# Walking a minibinder across a helical groove on a DUF2817 domain protein

The target is a DUF2817 domain-containing protein from Alphaproteobacteria. The surface the binder covers is built mostly from helices, whose leucines, isoleucines, valines and a phenylalanine form a broad greasy patch. Loops frame the patch, and charged residues, both arginines and acids, are scattered around it. A binder here needs oily side chains for the middle and polar or charged ones for the edges.

Everything below, structures and outcomes alike, was computed; no binding was measured in a laboratory.

Target sequence: MDVPGFFSATYAEARTRFLECCMKRDIRVENHLNERAKGADGEDLYMDVARIGPQEASRLLVISSGTHGGEGFCGSGIQVGLLETEAFQNLPADTAVLLIHAINPYGFSHIRRVNEDNIDLNRNFLDFTDGVPDNPAYHEVHEWLLPDDWDGPARAKADAAIQHYIEDKGLKTFQAAVTGGQHIHADGLFFGGFGPSWSNKTLRGVIAKHAKNARHLAFIDLHTGLGPYGHGEIIYVGDPEGLPRATEWYGDDVTSPEAGTSASAIVRGTIDAGIAESAPNASLTAIAIEYGTIPVLEVLNALRADNWLYIKGDVESTQGKAIKQQMRDAFYCDADDWKEMVWTRGVELINKAIAGVRRAE

Starting design, a 72-residue minibinder: DEELLSALIDFVNDDVDKDISQSSDFLLVIITPTTDEDDGDTTYTILLLSDRAAIIYTIDDDGDITKTVEAN

Predicted complex (target, then binder):
Amino acid sequence: MDVPGFFSATYAEARTRFLECCMKRDIRVENHLNERAKGADGEDLYMDVARIGPQEASRLLVISSGTHGGEGFCGSGIQVGLLETEAFQNLPADTAVLLIHAINPYGFSHIRRVNEDNIDLNRNFLDFTDGVPDNPAYHEVHEWLLPDDWDGPARAKADAAIQHYIEDKGLKTFQAAVTGGQHIHADGLFFGGFGPSWSNKTLRGVIAKHAKNARHLAFIDLHTGLGPYGHGEIIYVGDPEGLPRATEWYGDDVTSPEAGTSASAIVRGTIDAGIAESAPNASLTAIAIEYGTIPVLEVLNALRADNWLYIKGDVESTQGKAIKQQMRDAFYCDADDWKEMVWTRGVELINKAIAGVRRAE
Amino acid sequence: DEELLSALIDFVNDDVDKDISQSSDFLLVIITPTTDEDDGDTTYTILLLSDRAAIIYTIDDDGDITKTVEAN
């Protein structure tokens, strides 16, 4: 088995492999075109959806890649490997699997976290008809997060202003202002959008269609960036009442961000909420798998630099190309051992998800 | 001092890997040097932000590291 061969160097290559694997196995693929943007090489961008198993299955496992764009190389490789190894050949008669390749195809192609509108999708799964969460404190810090230059005195000045803000207002206030999400500055960090993104609308339609008959729904969202090299952390997402079920399915090392969380820094608009809303009659068990890559400080520096680059910098400059390489390395290790680690962990957790969704009552 | 900053970076990377459940979605880092005008000694602060926590690490000129956590 050639595990490194499942992984690709570009979105276009990843998509071609995914589609070819499905075609060879007579698996129909829904091709959802994102008409609002083109890829980094001028290609069309798609969310591609493949269903394996009966249309009327009461138990459905959804496996997605590329929610945060450039993290999609990992999840795409795992999805390609599942198809190449025919991992779902012997599904129970009441069980189906849905592979969603590239939730955010713009971010995957451009190697960005955000979509074509600079939207962080994990701040966008809201009901916009009732308005959006307000974050007036973000106004105060926005200009310091987006300095006029990256390698010069403007950045040093901005960072000093942030330090003074923290001294004056407190660390918790600054953290809430920056990370809580905001719906005002389309060029800012953690921008949640002014309305539902293309990915939001498309995913909701896909889930509503494919989970229509599901009583039990498992969701695995494949992410990279944090944690030890090649280690896949299991992060439970959703209502606290479901955590014991996830622990039974995946083991005692399941983590939950909601443990000990205060209301003062609540994150809204995450993808699991959108899935739950689109399949209201299903019992949802949702996790993210977070695979570590490089040291955390390098990952976070790459994220801030990439945001600056697309707003104020020049992607085609020497500086821009270096930042894009840093972004790529932060979210995808093009090394055989890393690919084997993330594959092995992915297969283990997917098998546990199938067993768990079968046992669900 | 390059050695102090390197030591702080190594400490932070290792510390975060040991407790990723609390900090599993870090989003921003800021590294701030502070130089004492009287003796020229430089200390460093690393700020990490996630949607669930903010963490400050400081190393003094003796190499002693202090960690402060503000969890949500």

In the starting model, the binder's first helix laid I9, V12 and N13 against the target's L297, with V16 beside V296. Strand 1 (L27 to I31) and strand 2 (I46 to S50) covered the helical patch around F174, V178 and L300. After strand 2, a loop carried D51, paired with the target's R123, and R52, paired with E258. Strands 3 and 4 reached L171 through A54, I56 and E70.

Each design below was compared with the working design, meaning the best one so far.

## L28K, I46V, N72D

This design changed two strand residues, L28 and I46, and N72 at the chain's end. It is predicted to be strongly deleterious, and the working design stayed as it was. Before the edits, L28 lay against the target's R304, I46 against L297 and N72 against A265. The model of the edited design did not settle on a reliable pose, so its new contacts cannot be read. One likely contributor is L28K, which would bring a positive charge near the positively charged R304. The three edits were not separated.

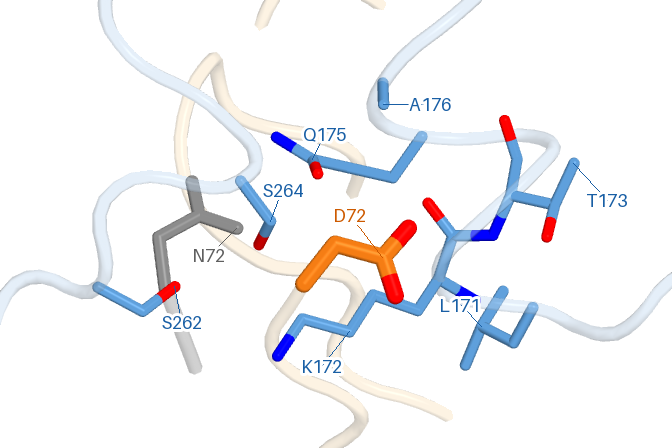
N72D, with the old side chain in gray and the new one in orange, laid onto the earlier design's pose near the target's K172, Q175 and S262 in blue. Throughout, dashed lines are the polar contacts of just the one model drawn; the text goes by what most predictions agree on, which may be fewer bonds.

## L28M, L49E, A54L

Here L28 in strand 1, L49 in strand 2 and A54 in strand 3 were edited together. The prediction is again strongly deleterious, and none of the edits was kept. L49 had rested on the target's F174, Q175, V178 and T179, and A54 on L171 and Q175. No dependable pose emerged for the edited design. L49E probably hurt, since it would set a negative charge against a largely oily patch, but L28M and A54L may have contributed too.

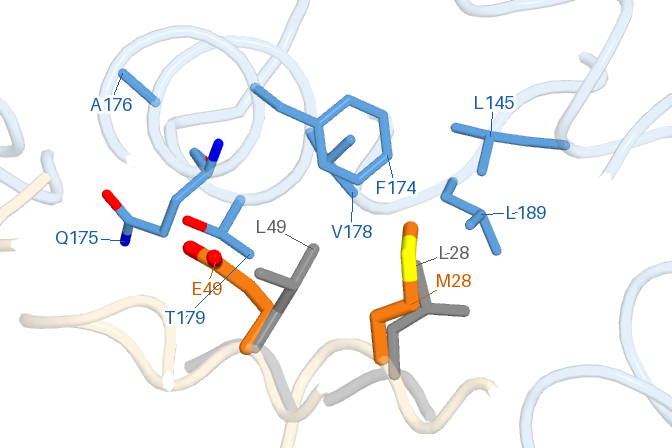
L28M and L49E laid onto the earlier design's pose, with the target's F174, V178 and L189 among the residues drawn.

## V12A, L28I, N72R

These edits touched V12 in helix 1, L28 in strand 1 and N72 at the end of the chain. The design is predicted to be deleterious, and the working design was unchanged. V12 had packed against the target's L297, L28 against R304 and N72 against A265. The new pose was too uncertain to show what replaced those contacts. V12A leaves a smaller side chain to cover L297, which may explain part of the loss. L28I kept an oily residue at 28, so charge alone does not account for the results at that position.

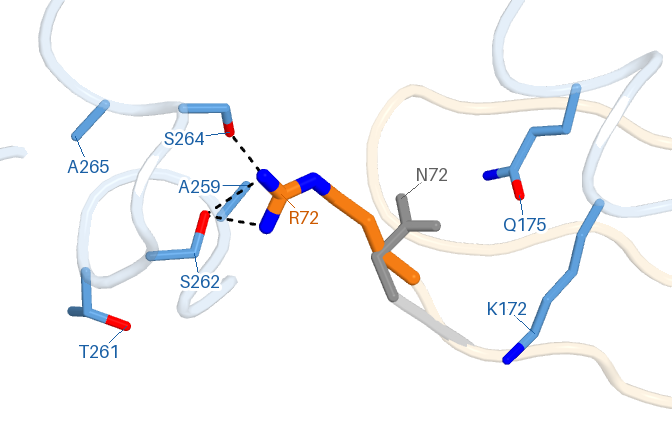
N72R beside the target's K172, Q175 and A265.

## D51P, R52D

Both edits fell in the loop after strand 2. Together they are predicted to be strongly deleterious, and the original pair stayed. D51 had formed a salt bridge with the target's R123 and leaned on V267. R52 had formed one with E258, while its side chain hydrogen-bonded to the backbone of P257. The modelled pose was again unreliable. The likely reason is charge: proline cannot pair with R123, and an aspartate at 52 would face the like-charged E258.

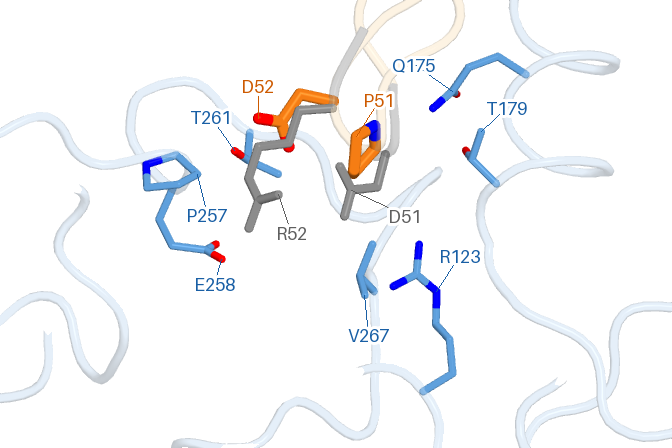
D51P and R52D laid onto the earlier design's pose, with the target's R123, P257 and E258 drawn.

## L28V, A71L

This design shortened L28 in strand 1 and enlarged A71 in strand 4. It is predicted to be strongly deleterious, so neither edit was carried forward. L28 had packed on the target's R304, while A71 made only slight contact with K172. The edited design had no trustworthy pose, and the contacts do not say which edit mattered more. Valine is smaller than leucine and may cover less of the surface, though this is only an inference.

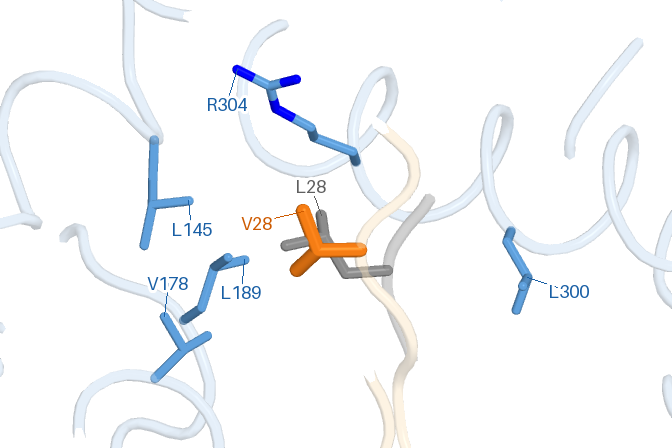
L28V near the target's V178, L189, L300 and R304.

## D51Q, R52H

The same two loop positions were edited, this time to glutamine and histidine. The outcome is predicted to be strongly deleterious, and D51 and R52 remained. As before, the residues at stake were the target's R123 and V267 for position 51, and P257 and E258 for position 52. No clear pose was found. Glutamine is polar but uncharged, and histidine is usually less positively charged than arginine, so both salt bridges were probably weakened or lost.

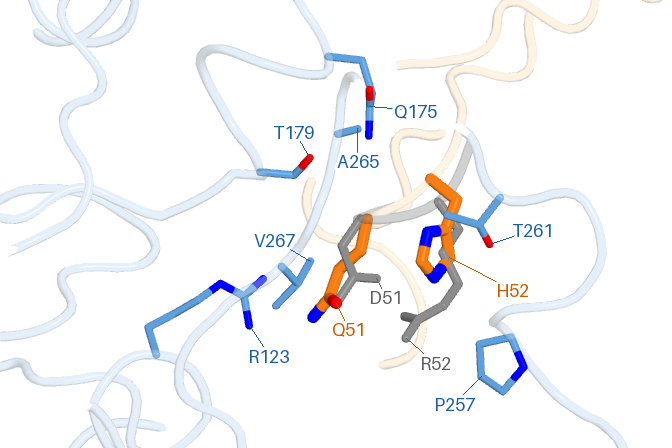
D51Q and R52H laid onto the earlier design's pose, with the target's R123, P257 and V267 drawn.

## L48I, I56V, E70Q

These three edits lay in strands 2, 3 and 4. Together they are predicted to be neutral, and the working design was retained. I48 still packed on the target's L297 and V56 still packed on L171. Q70 kept its contact with L171 and added K172. Elsewhere, D51 lost its salt bridge with R123 while the binder's D25 gained one. The two oily swaps were conservative, which fits the small overall effect, although opposing effects could also have cancelled.

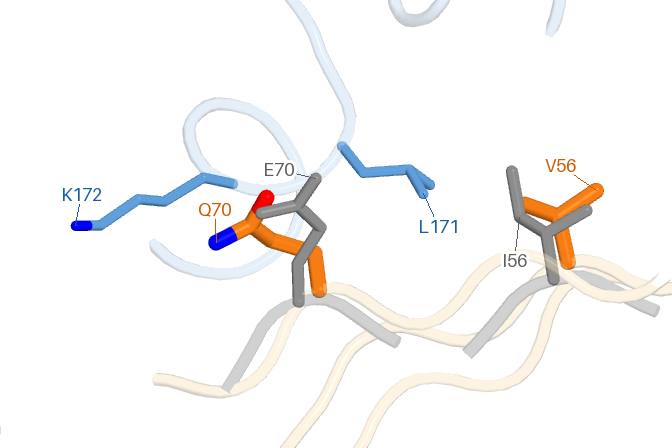
E70Q and I56V around the target's L171 and K172.

## D17M, S21N

D17 near the end of helix 1 and S21 in helix 2 were edited. This design is predicted to be deleterious and was not adopted. D17 had lightly touched the target's G227 and P228; M17 did the same and also grazed I294. S21's slight contact with T255 gave way to one with E233. Away from the edits, S50 lost its backbone hydrogen bond to T179, and the contacts of D51 with V267 and N72 with A265 disappeared. Those losses may matter more than the light new contacts, but the cause is unresolved.

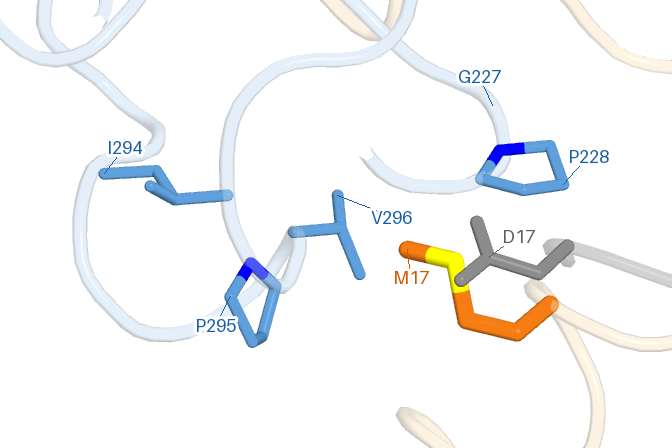
D17M near the target's G227, P228 and I294.

## L27Q, A53E

L27 sits in strand 1 and A53 at the start of strand 3. The pair is predicted to be deleterious, so both original residues stayed. L27 had packed on the target's T179 and F190. Q27 kept F190, dropped T179 and gained a hydrogen bond to R123. Position 53 only brushed Q175 before and after. The contacts do not clearly explain the result, nor show which edit was responsible.

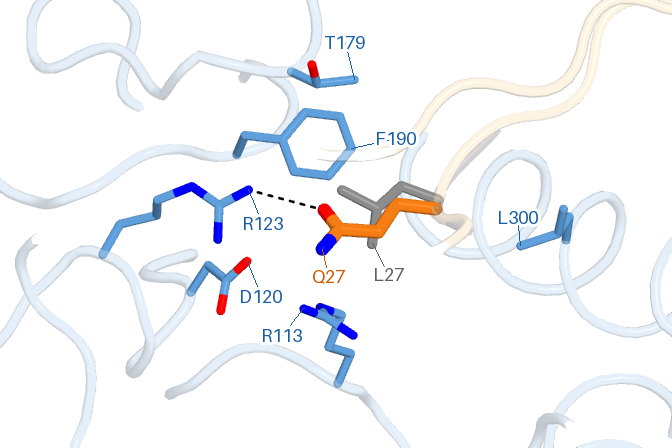
L27Q beside the target's R123, T179 and F190.

## S24G, V29A, T32L

One edit fell in helix 2 and two in strand 1. Together they are predicted to be beneficial, and all three entered the working design. S24 had lightly touched the target's L226, I235 and E290, whereas G24 only brushed P257. V29 had packed on L297 and L300; the smaller A29 kept L300 alone. T32 had barely met Q163, but L32 packed on both D159 and Q163. The larger side chain of L32 is a plausible source of the gain, though no design tested it by itself.

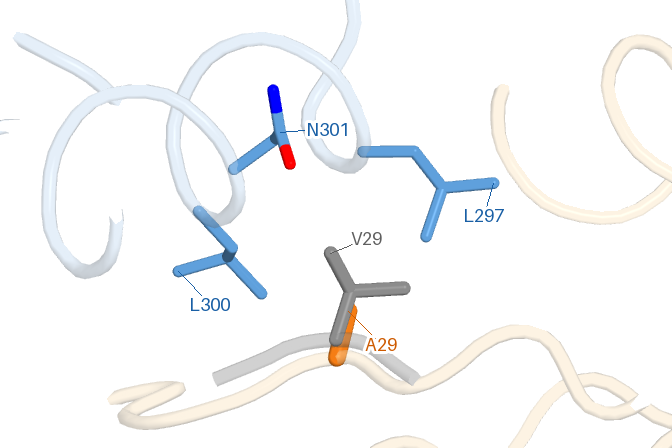
V29A near the target's L297, L300 and N301.

## N13I, I20N, L27T

Helix 1, helix 2 and strand 1 each received one edit. The combination is predicted to be deleterious, and the working design was left alone. N13 had packed on the target's P295 and L297, with its side chain hydrogen-bonded to the backbone of V296 and L297; I13 kept only P295. I20 had packed on G227, but N20 held no steady contact. T27 still met F190. Isoleucine's side chain cannot hydrogen-bond, which probably cost the design something at 13, but the other edits may share the blame.

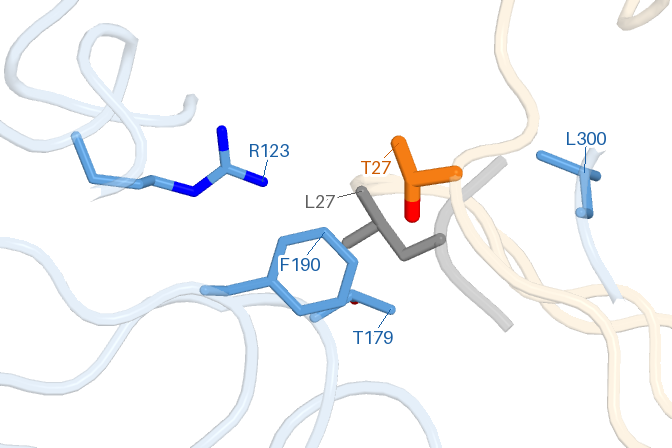
L27T near the target's R123, T179 and F190.

## I20M, S50G, D51E

These edits changed helix 2, the end of strand 2 and the loop after it. The design is predicted to be beneficial, and all three edits were carried forward. I20 had packed on the target's G227, while M20 packed on P228. G50 kept the backbone hydrogen bond to Q175 and added one to T179. D51 had only brushed Q175 and T179 in this working design; E51 formed a salt bridge with R123, a backbone hydrogen bond to Q175 and a contact with V267. Glutamate keeps the negative charge on a longer side chain, which may have helped it meet R123.

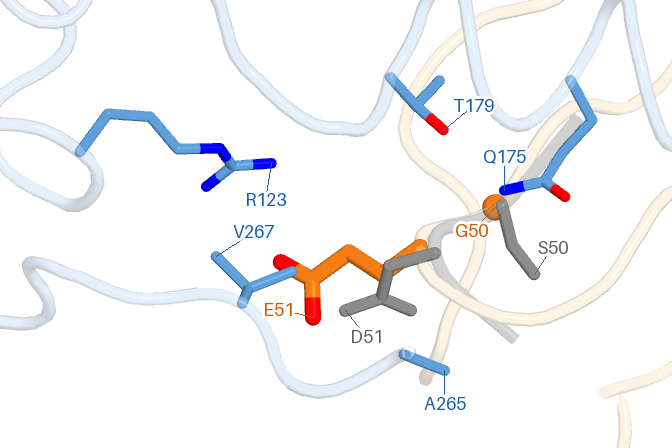
D51E and S50G near the target's R123, Q175, T179 and V267.

## G24T, L27Q

Position 24 in helix 2, already glycine in the working design, became threonine, and L27 in strand 1 became glutamine. The pair is predicted to be beneficial and was kept. G24 had barely touched the target's L226 and E233, whereas T24 packed on L226, I235 and E290. Q27 held the same neighbors as L27, T179 and F190. A29 and I31 gained contact with N301, while L28 lost R304. Threonine's added side chain probably helped. L27Q had appeared earlier in a deleterious design, so its own effect remains unclear.

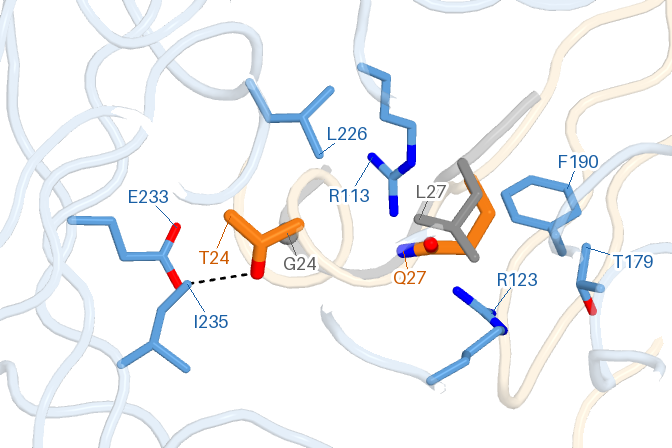
L27Q and G24T near the target's R123, F190, L226 and E233.

## S23R, T34F, I46Y

This design enlarged three side chains, in helix 2, strand 1 and strand 2. It is predicted to be strongly deleterious, and the working design did not change. S23 had lightly touched the target's L226 and G227, but R23 found no steady contact. F34 still packed on Q163, and Y46 still packed on L297. Meanwhile F26 lost L300, Q27 lost T179, and A29 lost its backbone hydrogen bond with L300. Extra bulk may have disturbed the fit, though the culprit cannot be singled out.

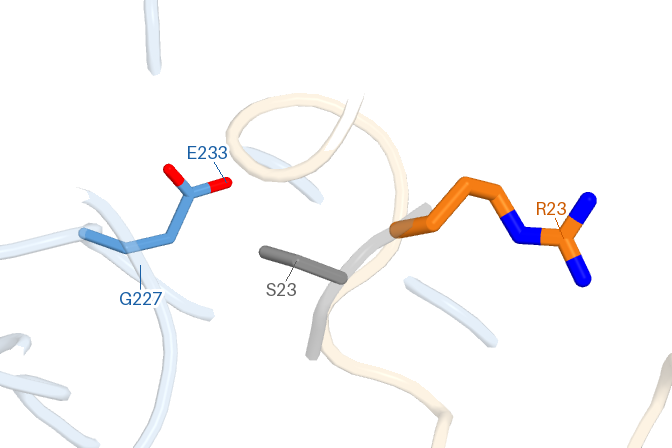
S23R near the target's G227 and E233.

## P33A, D61A

P33 lies in strand 1, and D61 in a loop away from the target. The two edits are predicted to be beneficial, and both joined the working design. P33 had only grazed the target's D159, while A33 made a backbone hydrogen bond to it. Position 61 had no steady target contact before or after. Q27 also gained a hydrogen bond to R123, and I31 a backbone hydrogen bond to R155. Alanine's backbone can hydrogen-bond in ways proline's cannot, which makes P33A the likelier contributor, but D61A was never tested apart from it.

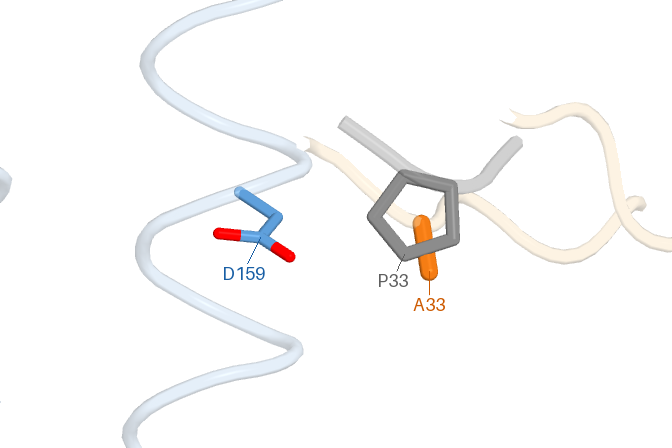
P33A beside the target's D159.

## The overall best design

The working design after P33A and D61A was the best of the run, and is predicted to be strongly beneficial relative to the start.

Final design: DEELLSALIDFVNDDVDKDMSQSTDFQLAIILATTDEDDGDTTYTILLLGERAAIIYTIDADGDITKTVEAN

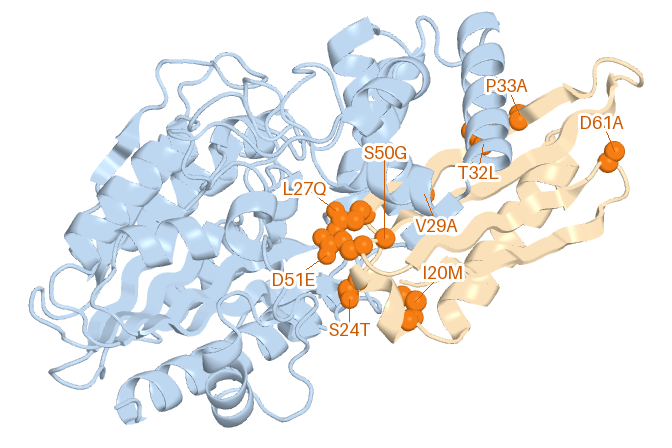
The whole final complex, with the target in pale blue, the binder in pale orange, and side chains that differ from the start as orange spheres.

## What this target wants from a binder

The predictions favor an oily core. I9, V12 and I46 covered the target's L297, while L47 and L49 covered F174 and its neighbors. Neither valine nor tyrosine at 46 appeared in a successful design, and the one test of a charge at 49 failed badly, always alongside other edits. Leucine is the safest choice at 28: lysine, methionine, isoleucine and valine all came in deleterious designs, though none was tested alone. Strands 2 to 4 seem more forgiving, since L48I, I56V and E70Q were neutral together.

Around that core, chemistry should match the neighbor. Position 51 favors an acid near R123, with glutamate in the best design, and position 52 favors arginine beside P257 and E258. At 20, an oily side chain is favored over asparagine. At 27, glutamine is workable but depends on its surroundings.

Size matters as well. Alanine at 29, threonine at 24 and leucine at 32 belong to the best design, as does alanine at 33, where the backbone meets D159. The predictions advise against placing charge on the oily patch, removing the charges at 51 and 52, or adding bulk at several positions at once. Because every edit was tested in company, these are leanings to test singly, not settled rules.